Mutating an antibody against an acyl carrier protein

The target was an acyl carrier protein from Bacillota, a member of a family that holds growing acyl chains during biosynthesis. Its site combined helical residues, notably the stretch from serine to methionine in the middle of the chain, with neighbouring loops, and offered both acidic and hydrophobic surfaces.

Target sequence: MEIKEKIREILVNTIEGLKGKNLKYDEQLITTGYIDSYEIIQLMEVFENEFFVKIDIEKISLSNFETIDAMSTLILEMKGESHE

Starting antibody Fv: VH: QVQLTESGPGLVAPSQSLSITCTVSGFSLTENAVHWVRQPPGKGLEWLVVIRQDGKTFYNSALKSRLSISKDNSKSQVFLKMNSLQTDDTAMYYCARDGGFDYWGQGTTLTVSS VL: DIELTQSPATLSVTPGDSVSLSCRASQSIFELVHWYQQKSHESPRLLIKYDNILQSGIPSRFSGSGSGTDFTLSINSVETEDFGMYFCQQTKSRPSTFGGGTKLEIK

Predicted starting complex, target first:
Amino acid sequence: MEIKEKIREILVNTIEGLKGKNLKYDEQLITTGYIDSYEIIQLMEVFENEFFVKIDIEKISLSNFETIDAMSTLILEMKGESHE
Amino acid sequence: QVQLTESGPGLVAPSQSLSITCTVSGFSLTENAVHWVRQPPGKGLEWLVVIRQDGKTFYNSALKSRLSISKDNSKSQVFLKMNSLQTDDTAMYYCARDGGFDYWGQGTTLTVSS
Amino acid sequence: DIELTQSPATLSVTPGDSVSLSCRASQSIFELVHWYQQKSHESPRLLIKYDNILQSGIPSRFSGSGSGTDFTLSINSVETEDFGMYFCQQTKSRPSTFGGGTKLEIK
């Protein structure tokens, strides 16, 4: 499964307001209010578990969670860092 | 256009219960969570409770024993009940839409006095 | 609970001045802080969410910055309509909490 498609599946299964939506990879999720602040924190834990990465909150920003594209970039960077 | 409107009893005696209603329009209660926040006269804001789209609730632990929240999605109404009122529960009571609390009602005043 | 400390309690300025209002959290809240304006006898009005996202209809003279525990609301060239109370709010942990507020008043 492509990483962006896995992220989409996680979002629609985890986030109450996104259930049944067909999200575009560039759709803004934080600016629109589609995901709330507590859900952003929840997503960090879910991504760590599903992608086997560690997300260091001091190295990221909310912009990393704005779109599926941005989330994919974050996860790929964290996977590169996990080999160090 | 998004609007929230609170309605309540105004004046209540100590030890009685508060029941207030938030009526919403311009959005569905299945799309957004609704919060209750209060503000004592001349003081800051205190978050009370949220009811989420799916009906899950989270309460401020300091008040949880006295609060209950419910909603009727078809009537676009959210209901707050608070038991065992005391004079320090005197405040303006607001409902607000989740989304960084982008829309607030005008509030309804509760005065708790004998 | 996460405590938010706003300072100063009161800030007296002349229209045209630029000001900064401080909000300090008792523990890291990432960027999960929001700023509200409240005028006398009115409901709070959301100005900025998530530290630095200016809300629709809010003048561009308002901006937010900060991270971790230290956050700032800036107003560039204060206008007479800006006088009132300003509150910060965190939404990292429940219960959500608000700061005690900063009163912006005419000098």
């Amino acid at each position: 499964m492509e990483i962006k498609e896995k992220i989409r599946e996680i979002l629609v299964n985890t986030i109450e307001g996104l259930k049944g939506k067909n999200l575009k990879y560039d759709e803004q999720l934080i600016t629109t209010g589609y995901i709330d602040s507590y859900e952003i924190i929840q997503l960090m834990e879910v991504f760590e578990n599903e992608f086997f990465v560690k997300i260091d909150i001091e190295k990221i920003s909310l912009s990393n969670f704005e779109t599926i594209d941005a989330m994919s970039t974050l996860i790929l960077e964290m996977k590169g860092e996990s080999h160090e | 256009q998004v609007q929230l409107t609170e309605s309540g009893p105004g004046l209540v005696a100590p030890s009685q219960s508060l029941s207030i209603t938030c009526t919403v329009s311009g959005f569905s209660l299945t799309e957004n969570a609704v919060h209750w926040v209060r503000q004592p006269p001349g003081k800051g804001l205190e978050w009370l409770v949220v009811i989420r789209q799916d009906g899950k609730t989270f309460y401020n632990s300091a008040l949880k024993s006295r609060l209950s929240i419910s909603k009727d999605n078809s009537k676009s109404q959210v209901f707050l009940k608070m038991n065992s009122l005391q004079t320090d529960d005197t405040a303006m009571y607001y409902c607000a839409r989740d989304g960084g609390f982008d829309y607030w009602g005008q509030g309804t005043t509760l005065t708790v006095s004998s | 609970d996460i405590e938010l400390t706003q300072s100063p309690a009161t800030l007296s300025v002349t229209p045209g001045d630029s000001v900064s209002l401080s909000c300090r959290a008792s523990q890291s809240i990432f960027e999960l802080v929001h700023w509200y304006q409240q005028k006398s006898h009115e409901s709070p009005r959301l100005l900025i969410k998530y530290d630095n996202i200016l809300q629709s209809g809010i003048p561009s003279r308002f901006s937010g910055s900060g991270s971790g525990t230290d956050f700032t609301l800036s107003i560039n060239s204060v206008e007479t309509e800006d006088f009132g109370m300003y509150f910060c709010q965190q939404t990292k942990s429940r219960p959500s909490t608000f700061g005690g507020g900063t009163k912006l008043e005419i000098k």

Antibody residues carry H: for the heavy chain or L: for the light, numbered sequentially along each; unprefixed residues belong to the target. All structures and changes in binding came from computation, not experiment.

At the start, H:Arg52 formed salt bridges with Asp36 and Glu39. L:Phe30 lay against Met44, Ile57, Ile60, Ser61 and Leu62, while L:Glu31, L:Leu32 and L:Tyr50 also met Leu62. Each round mutated the running best and was compared with it.

Round 1 combined H:D98E with L:Y50F, and predicted affinity was lower. H:Glu98 remained near the like charge of Asp36. L:Phe50 kept the tyrosine's packing and added Ile40 but, lacking a hydroxyl, lost the hydrogen bond to the Ser37 backbone. That loss was a plausible cause, though the mutations were not separated.

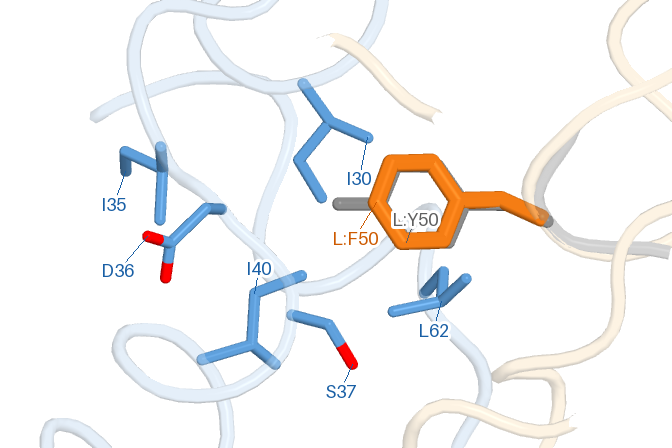
L:Y50F near Ile30, Ser37, Ile40 and Leu62, with the old side chain gray, the new one orange and target residues blue. Here and below, any dashes link polar atoms that lie close in one sampled model; the discussion ignores those that don't recur across predictions.

In round 2, L:Y50R with L:S93V gave a much poorer predicted binder. L:Arg50 still reached Ile30 and Leu62 but gave up both packing and hydrogen bonding with Ser37. L:Val93, like the serine before it, only grazed Tyr38, so suspicion fell on the arginine.

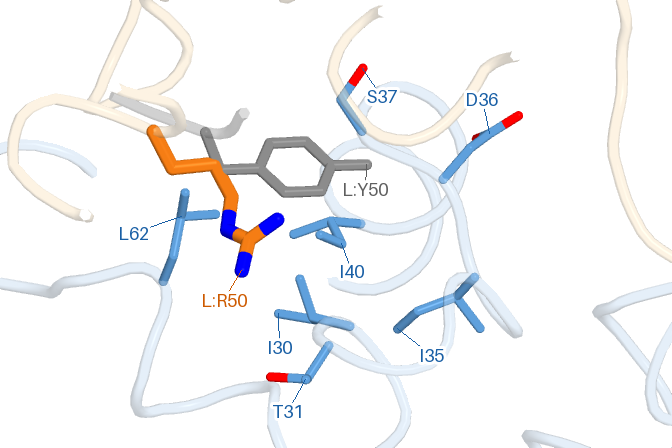
L:Y50R beside Ile30, Ser37 and Leu62.

Round 3 introduced L:I53M, which was predicted to strengthen binding. The isoleucine had brushed Thr31, and the methionine lightly touched Ile30 as well. A longer, flexible side chain may have suited this edge of the site, although such faint contacts explained little. This design became the running best.

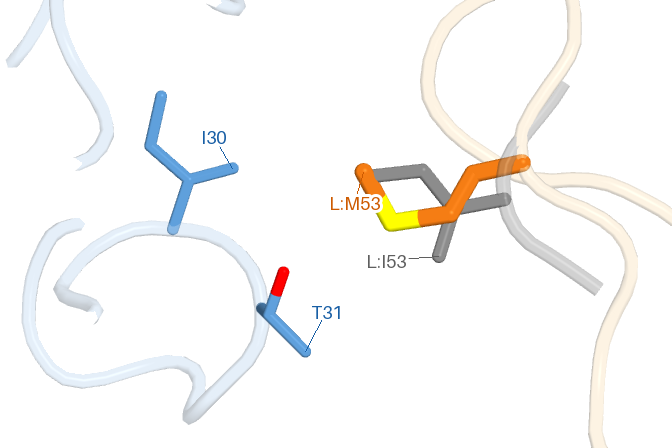
L:I53M next to Ile30 and Thr31.

With L:F30Q in round 4, predicted affinity fell sharply. The glutamine touched Ile57 and Glu58, abandoning Met44, Ile60, Ser61 and Leu62. New polar contacts elsewhere, including a salt bridge from H:Glu31 to Lys21, did not compensate. A polar amide was probably a poor cover for this largely hydrophobic patch.

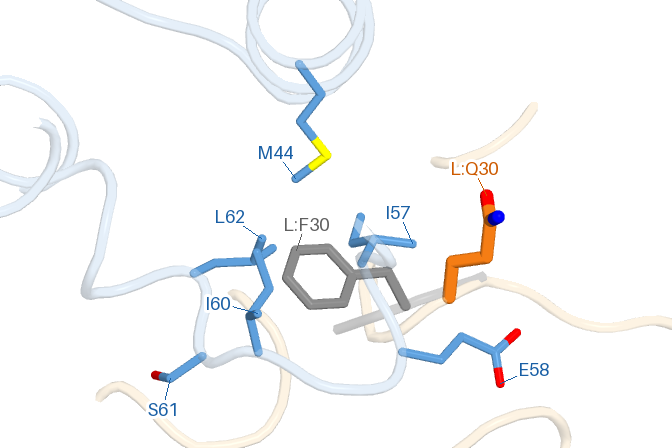
L:F30Q among Met44, Ile57, Glu58, Ile60 and Leu62.

Round 5 paired L:E31G with L:S93I and was predicted to weaken binding. L:Glu31 had rested on Ser61 and Leu62 and hydrogen-bonded to the Leu62 backbone; glycine, with no side chain, retained only a trace of contact with Leu62. Position L:93 still just skimmed Tyr38, making the glycine the likelier cause.

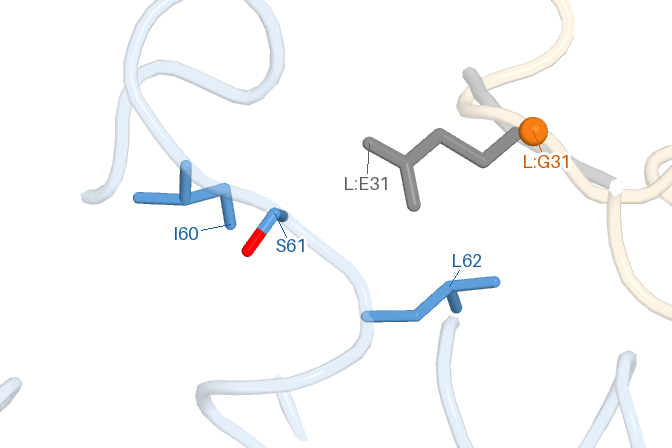
L:E31G beside Ser61 and Leu62.

Round 6 tested L:Y50R alone, and predicted affinity was far lower. The arginine packed against Ile30 and Leu62 and found a hydrogen bond to the Ile30 backbone, but lost Ser37. This substitution was thus damaging by itself: even on an acidic target, a positive charge did not replace the tyrosine's fit.

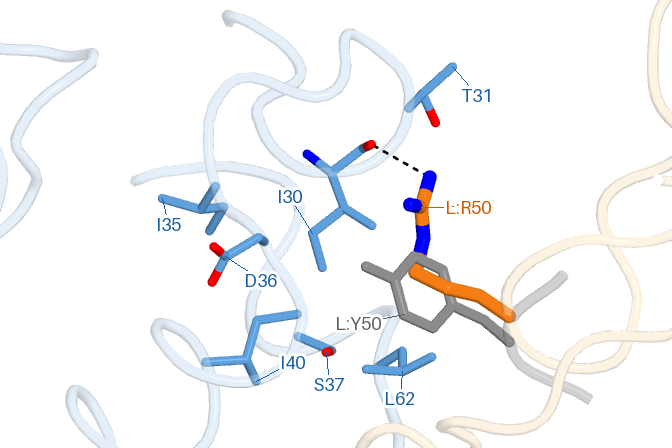
L:Y50R with Ile30, Ser37, Ile40 and Leu62.

In round 7, L:K92M left predicted affinity essentially unchanged. Methionine lay against Ile41 as lysine had, suggesting that the hydrocarbon portion supplied this contact and the charge was dispensable. Small gains at Ile30 from L:Lys49 and L:Met53 brought no clear benefit, and the mutation was not kept.

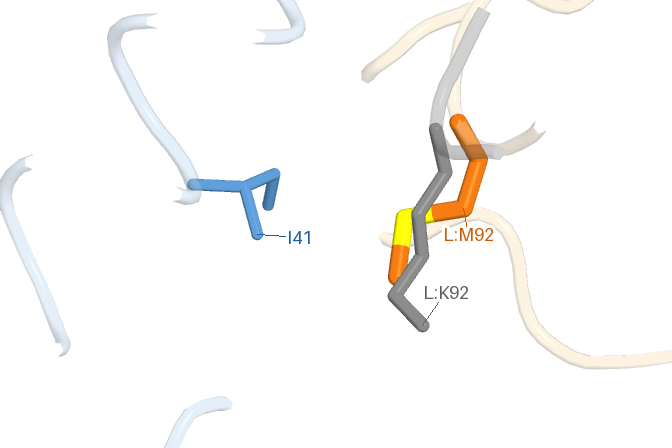
L:K92M against Ile41.

Round 8 brought together L:Q90E and L:K92Y, producing a better predicted binder. L:Tyr92 kept Ile41 and extended to Ile57, as a broad ring could, while position L:90 had no lasting target contact before or after. Elsewhere, H:Arg52 and H:Phe58 settled against Tyr38, H:Gln53 met Glu16, and the charge of H:Asp54 no longer lay close to Glu16. L:Leu32 lost its packing on Leu62, and L:Tyr50 its packing on Ser37. The tyrosine at L:92 offered the more visible explanation, but neither mutation was tested alone. Both entered the running best.

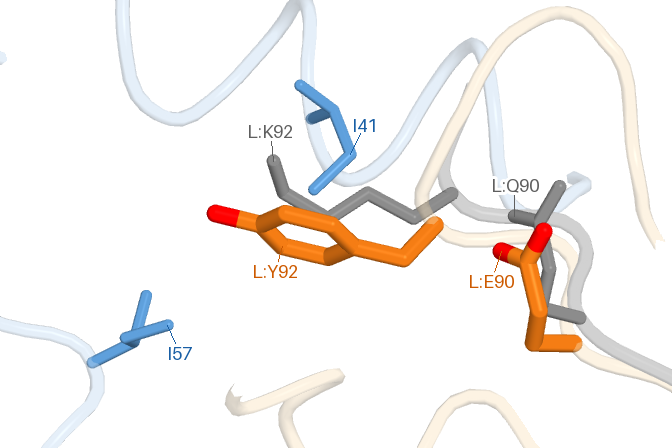
L:K92Y and L:Q90E, shown with Ile41 and Ile57.

The round 9 mutations, H:R52F and H:Q53Y, were predicted to weaken binding. H:Tyr53 preserved the glutamine's contact with Glu16 and hydrogen bond to Glu39. H:Phe52 still touched Tyr38 but could not form salt bridges with Asp36 and Glu39. Leaving those carboxylates without their positive partner probably accounted for the decline.

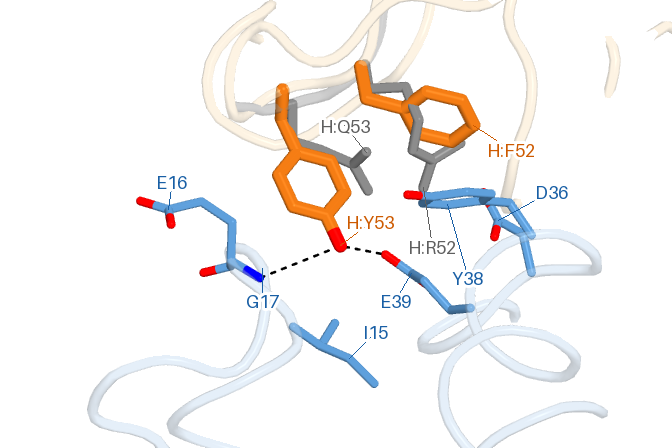
H:R52F and H:Q53Y near Glu16, Asp36, Tyr38 and Glu39.

Round 10 made H:D54S, with little effect on predicted affinity. Serine touched Glu16 just as aspartate had. Since the close approach of like charges had disappeared in round 8, there may have been little repulsion left to relieve. The running best stood.

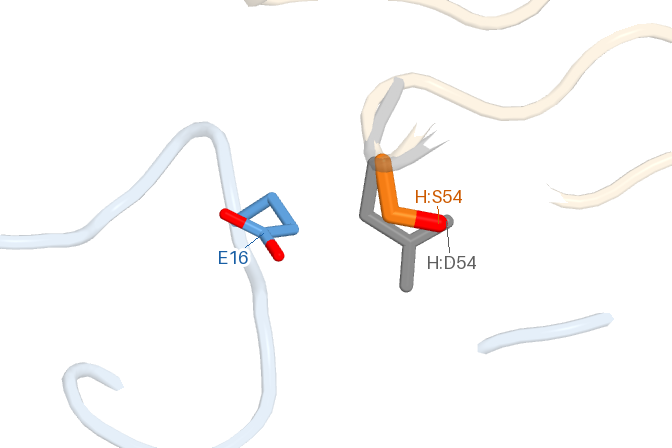
H:D54S beside Glu16.

For H:G99E in round 11, predicted binding was about the same. Glycine had hardly touched Gly33 and Asp36, whereas glutamate packed against Asp36 and Ser37 and hydrogen-bonded to the Ser37 side chain and backbone. However, it placed its charge near Asp36, while H:Asp98 lost contact with that residue and H:Gln53 with Glu16. Gains and losses may have cancelled.

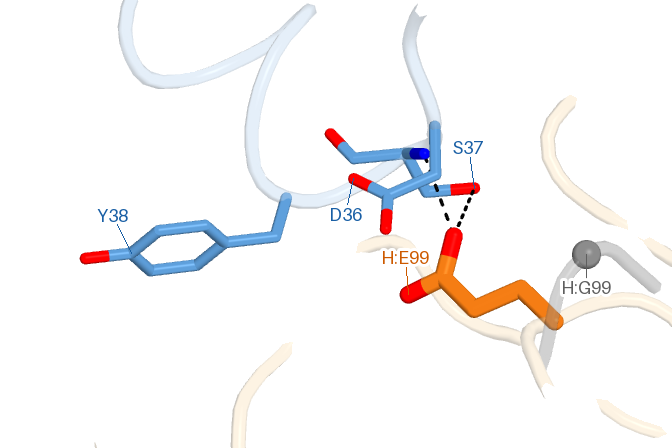
H:G99E near Asp36 and Ser37, with the old binder overlaid on the new pose.

Round 12 tried H:G99T, and predicted affinity held level. Threonine added packing against Asp36 without a charge, but L:Tyr50 lost its hydrogen bond to the Ser37 side chain. There seemed to be room at H:99, with little reward for filling it.

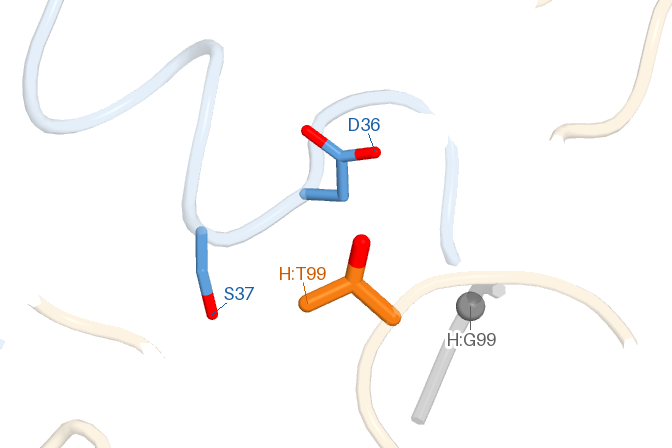
H:G99T by Asp36 and Ser37, with the old binder superimposed on the new pose.

In round 13, H:D54P with L:F30L made a comparable predicted binder and was not carried forward. Proline maintained the Glu16 contact. Leucine held Ile60, Ser61 and Leu62 but released Met44 and Ile57, the latter being picked up by L:Ser28. Set beside round 4, this suggested that hydrophobic character at L:30 mattered more than aromaticity.

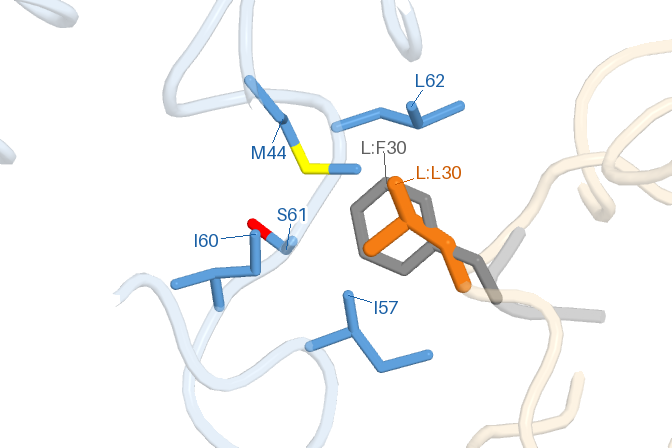
L:F30L facing Met44, Ile57, Ile60 and Leu62.

Round 14 joined H:D54H to L:Y50N, and predicted affinity dropped steeply. Histidine still met Glu16, but the short asparagine reached only Leu62, losing Ile30, Ile40 and the hydrogen bonds to Ser37. The antibody shifted on the target, and the heavy-chain contacts gained in round 8 disappeared. Given the earlier tolerance at H:54, removal of the tyrosine was the probable cause.

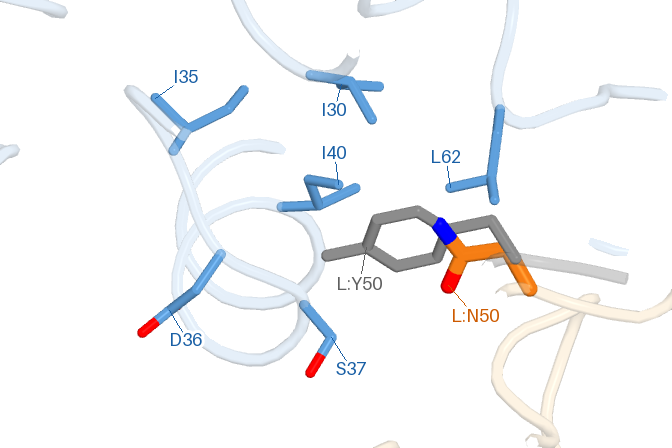
L:Y50N among Ile30, Ser37, Ile40 and Leu62.

H:A33R and L:F30Y, in round 15, were predicted to weaken binding greatly. Where alanine had scarcely reached Asp36, arginine formed a salt bridge with it and a hydrogen bond to the Gly33 backbone. Yet L:Tyr30 retained only Ile57, and the pose moved, taking H:Arg52 and H:Phe58 off Tyr38. Either the hydroxyl suited the hydrophobic patch poorly or the bulky arginine displaced the antibody; the pair could not distinguish these explanations.

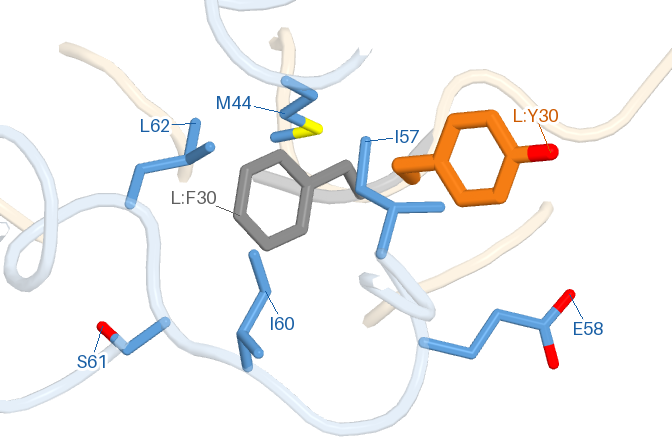
L:F30Y near Met44, Ile57, Ile60 and Leu62.

Round 16 combined L:E31I and L:L32Q, yielding a far poorer predicted binder. L:Ile31 touched Leu62 but lost Ser61 and the backbone hydrogen bond. L:Gln32 kept Ile41 and exchanged the leucine's packing on Ser37 for hydrogen bonds. The heavy chain again lost its packing on Tyr38, and H:Asp54 came back near the charge of Glu16. Either mutation could have contributed, and the new hydrogen bonds did not offset the losses.

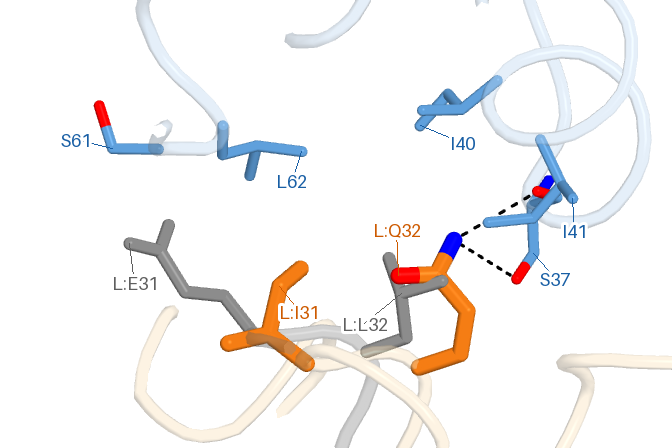
L:E31I and L:L32Q with Ser37, Ile41, Ser61 and Leu62.

In round 17, H:G99R with L:E31Q scarcely altered predicted affinity, so the running best remained. Arginine rested on Gly33 without forming a salt bridge. Glutamine lost Ser61 but preserved both the packing on Leu62 and the hydrogen bond to its backbone, implying that L:31 needed a hydrogen-bonding group more than a negative charge.

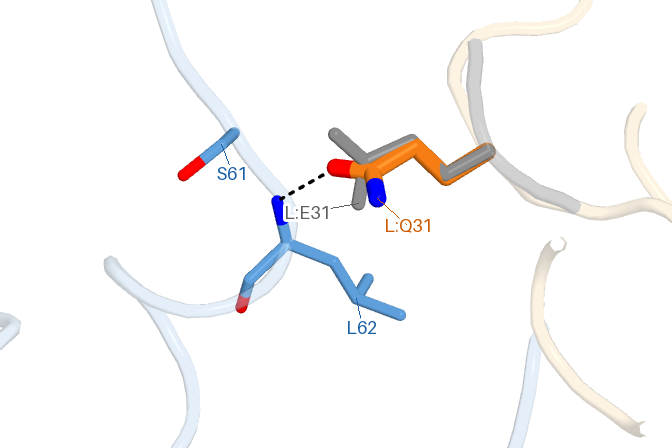
L:E31Q beside Ser61 and Leu62.

Round 18 made L:E31F, and predicted affinity was lower. The ring covered Ile60, Ser61 and Leu62 but could not hydrogen-bond to the Leu62 backbone. Its neighbour L:Phe30 also lost Met44, Ile60 and Ser61, suggesting that the two rings competed for one surface.

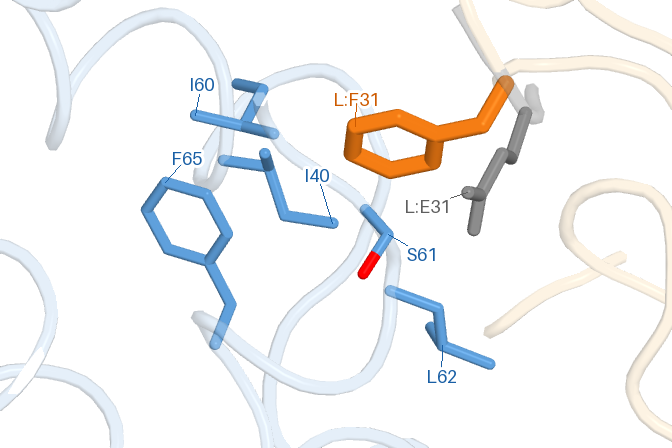
L:E31F against Ile60, Ser61 and Leu62.

The best design overall was that of round 8, carrying L:I53M, L:Q90E and L:K92Y. It was a much better predicted binder than the starting antibody, and its interface was modelled with confidence.

Final sequence: VH: QVQLTESGPGLVAPSQSLSITCTVSGFSLTENAVHWVRQPPGKGLEWLVVIRQDGKTFYNSALKSRLSISKDNSKSQVFLKMNSLQTDDTAMYYCARDGGFDYWGQGTTLTVSS VL: DIELTQSPATLSVTPGDSVSLSCRASQSIFELVHWYQQKSHESPRLLIKYDNMLQSGIPSRFSGSGSGTDFTLSINSVETEDFGMYFCQETYSRPSTFGGGTKLEIK

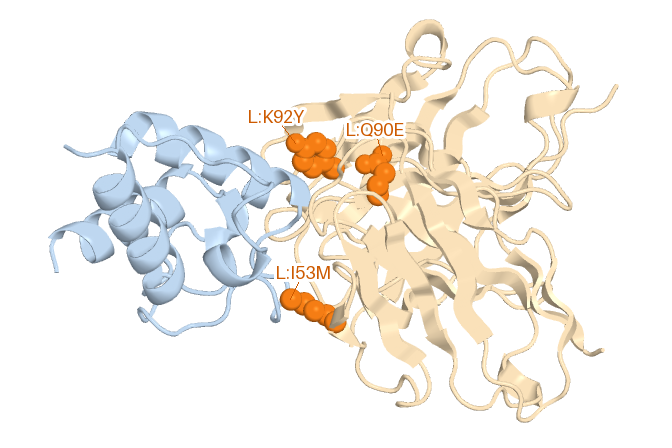
The final complex, with the target pale blue, the binder pale orange and side chains that differ from the start as orange spheres.

For this target, the predictions favored hydrophobic coverage combined with well-placed polar partners. L:50 did best as tyrosine, spanning Ile30, Ile40 and Leu62 while hydrogen-bonding to Ser37. L:30 called for a nonpolar side chain over Ile60 and Leu62, phenylalanine or perhaps leucine, and L:31 for glutamate or glutamine to engage the Leu62 backbone. Arginine at H:52 appeared to suit Asp36 and Glu39, and leucine at L:32 was worth keeping against Ile41. The predicted gains came from methionine at L:53 and from tyrosine at L:92 together with glutamate at L:90, while H:54 and H:99 accepted varied side chains without benefit.

The predictions argued against polar side chains at L:30, loss of the tyrosine at L:50, nonpolar replacements at L:31 and removal of the charge at H:52. New salt bridges or hydrogen bonds did not pay when they came at the expense of this established packing.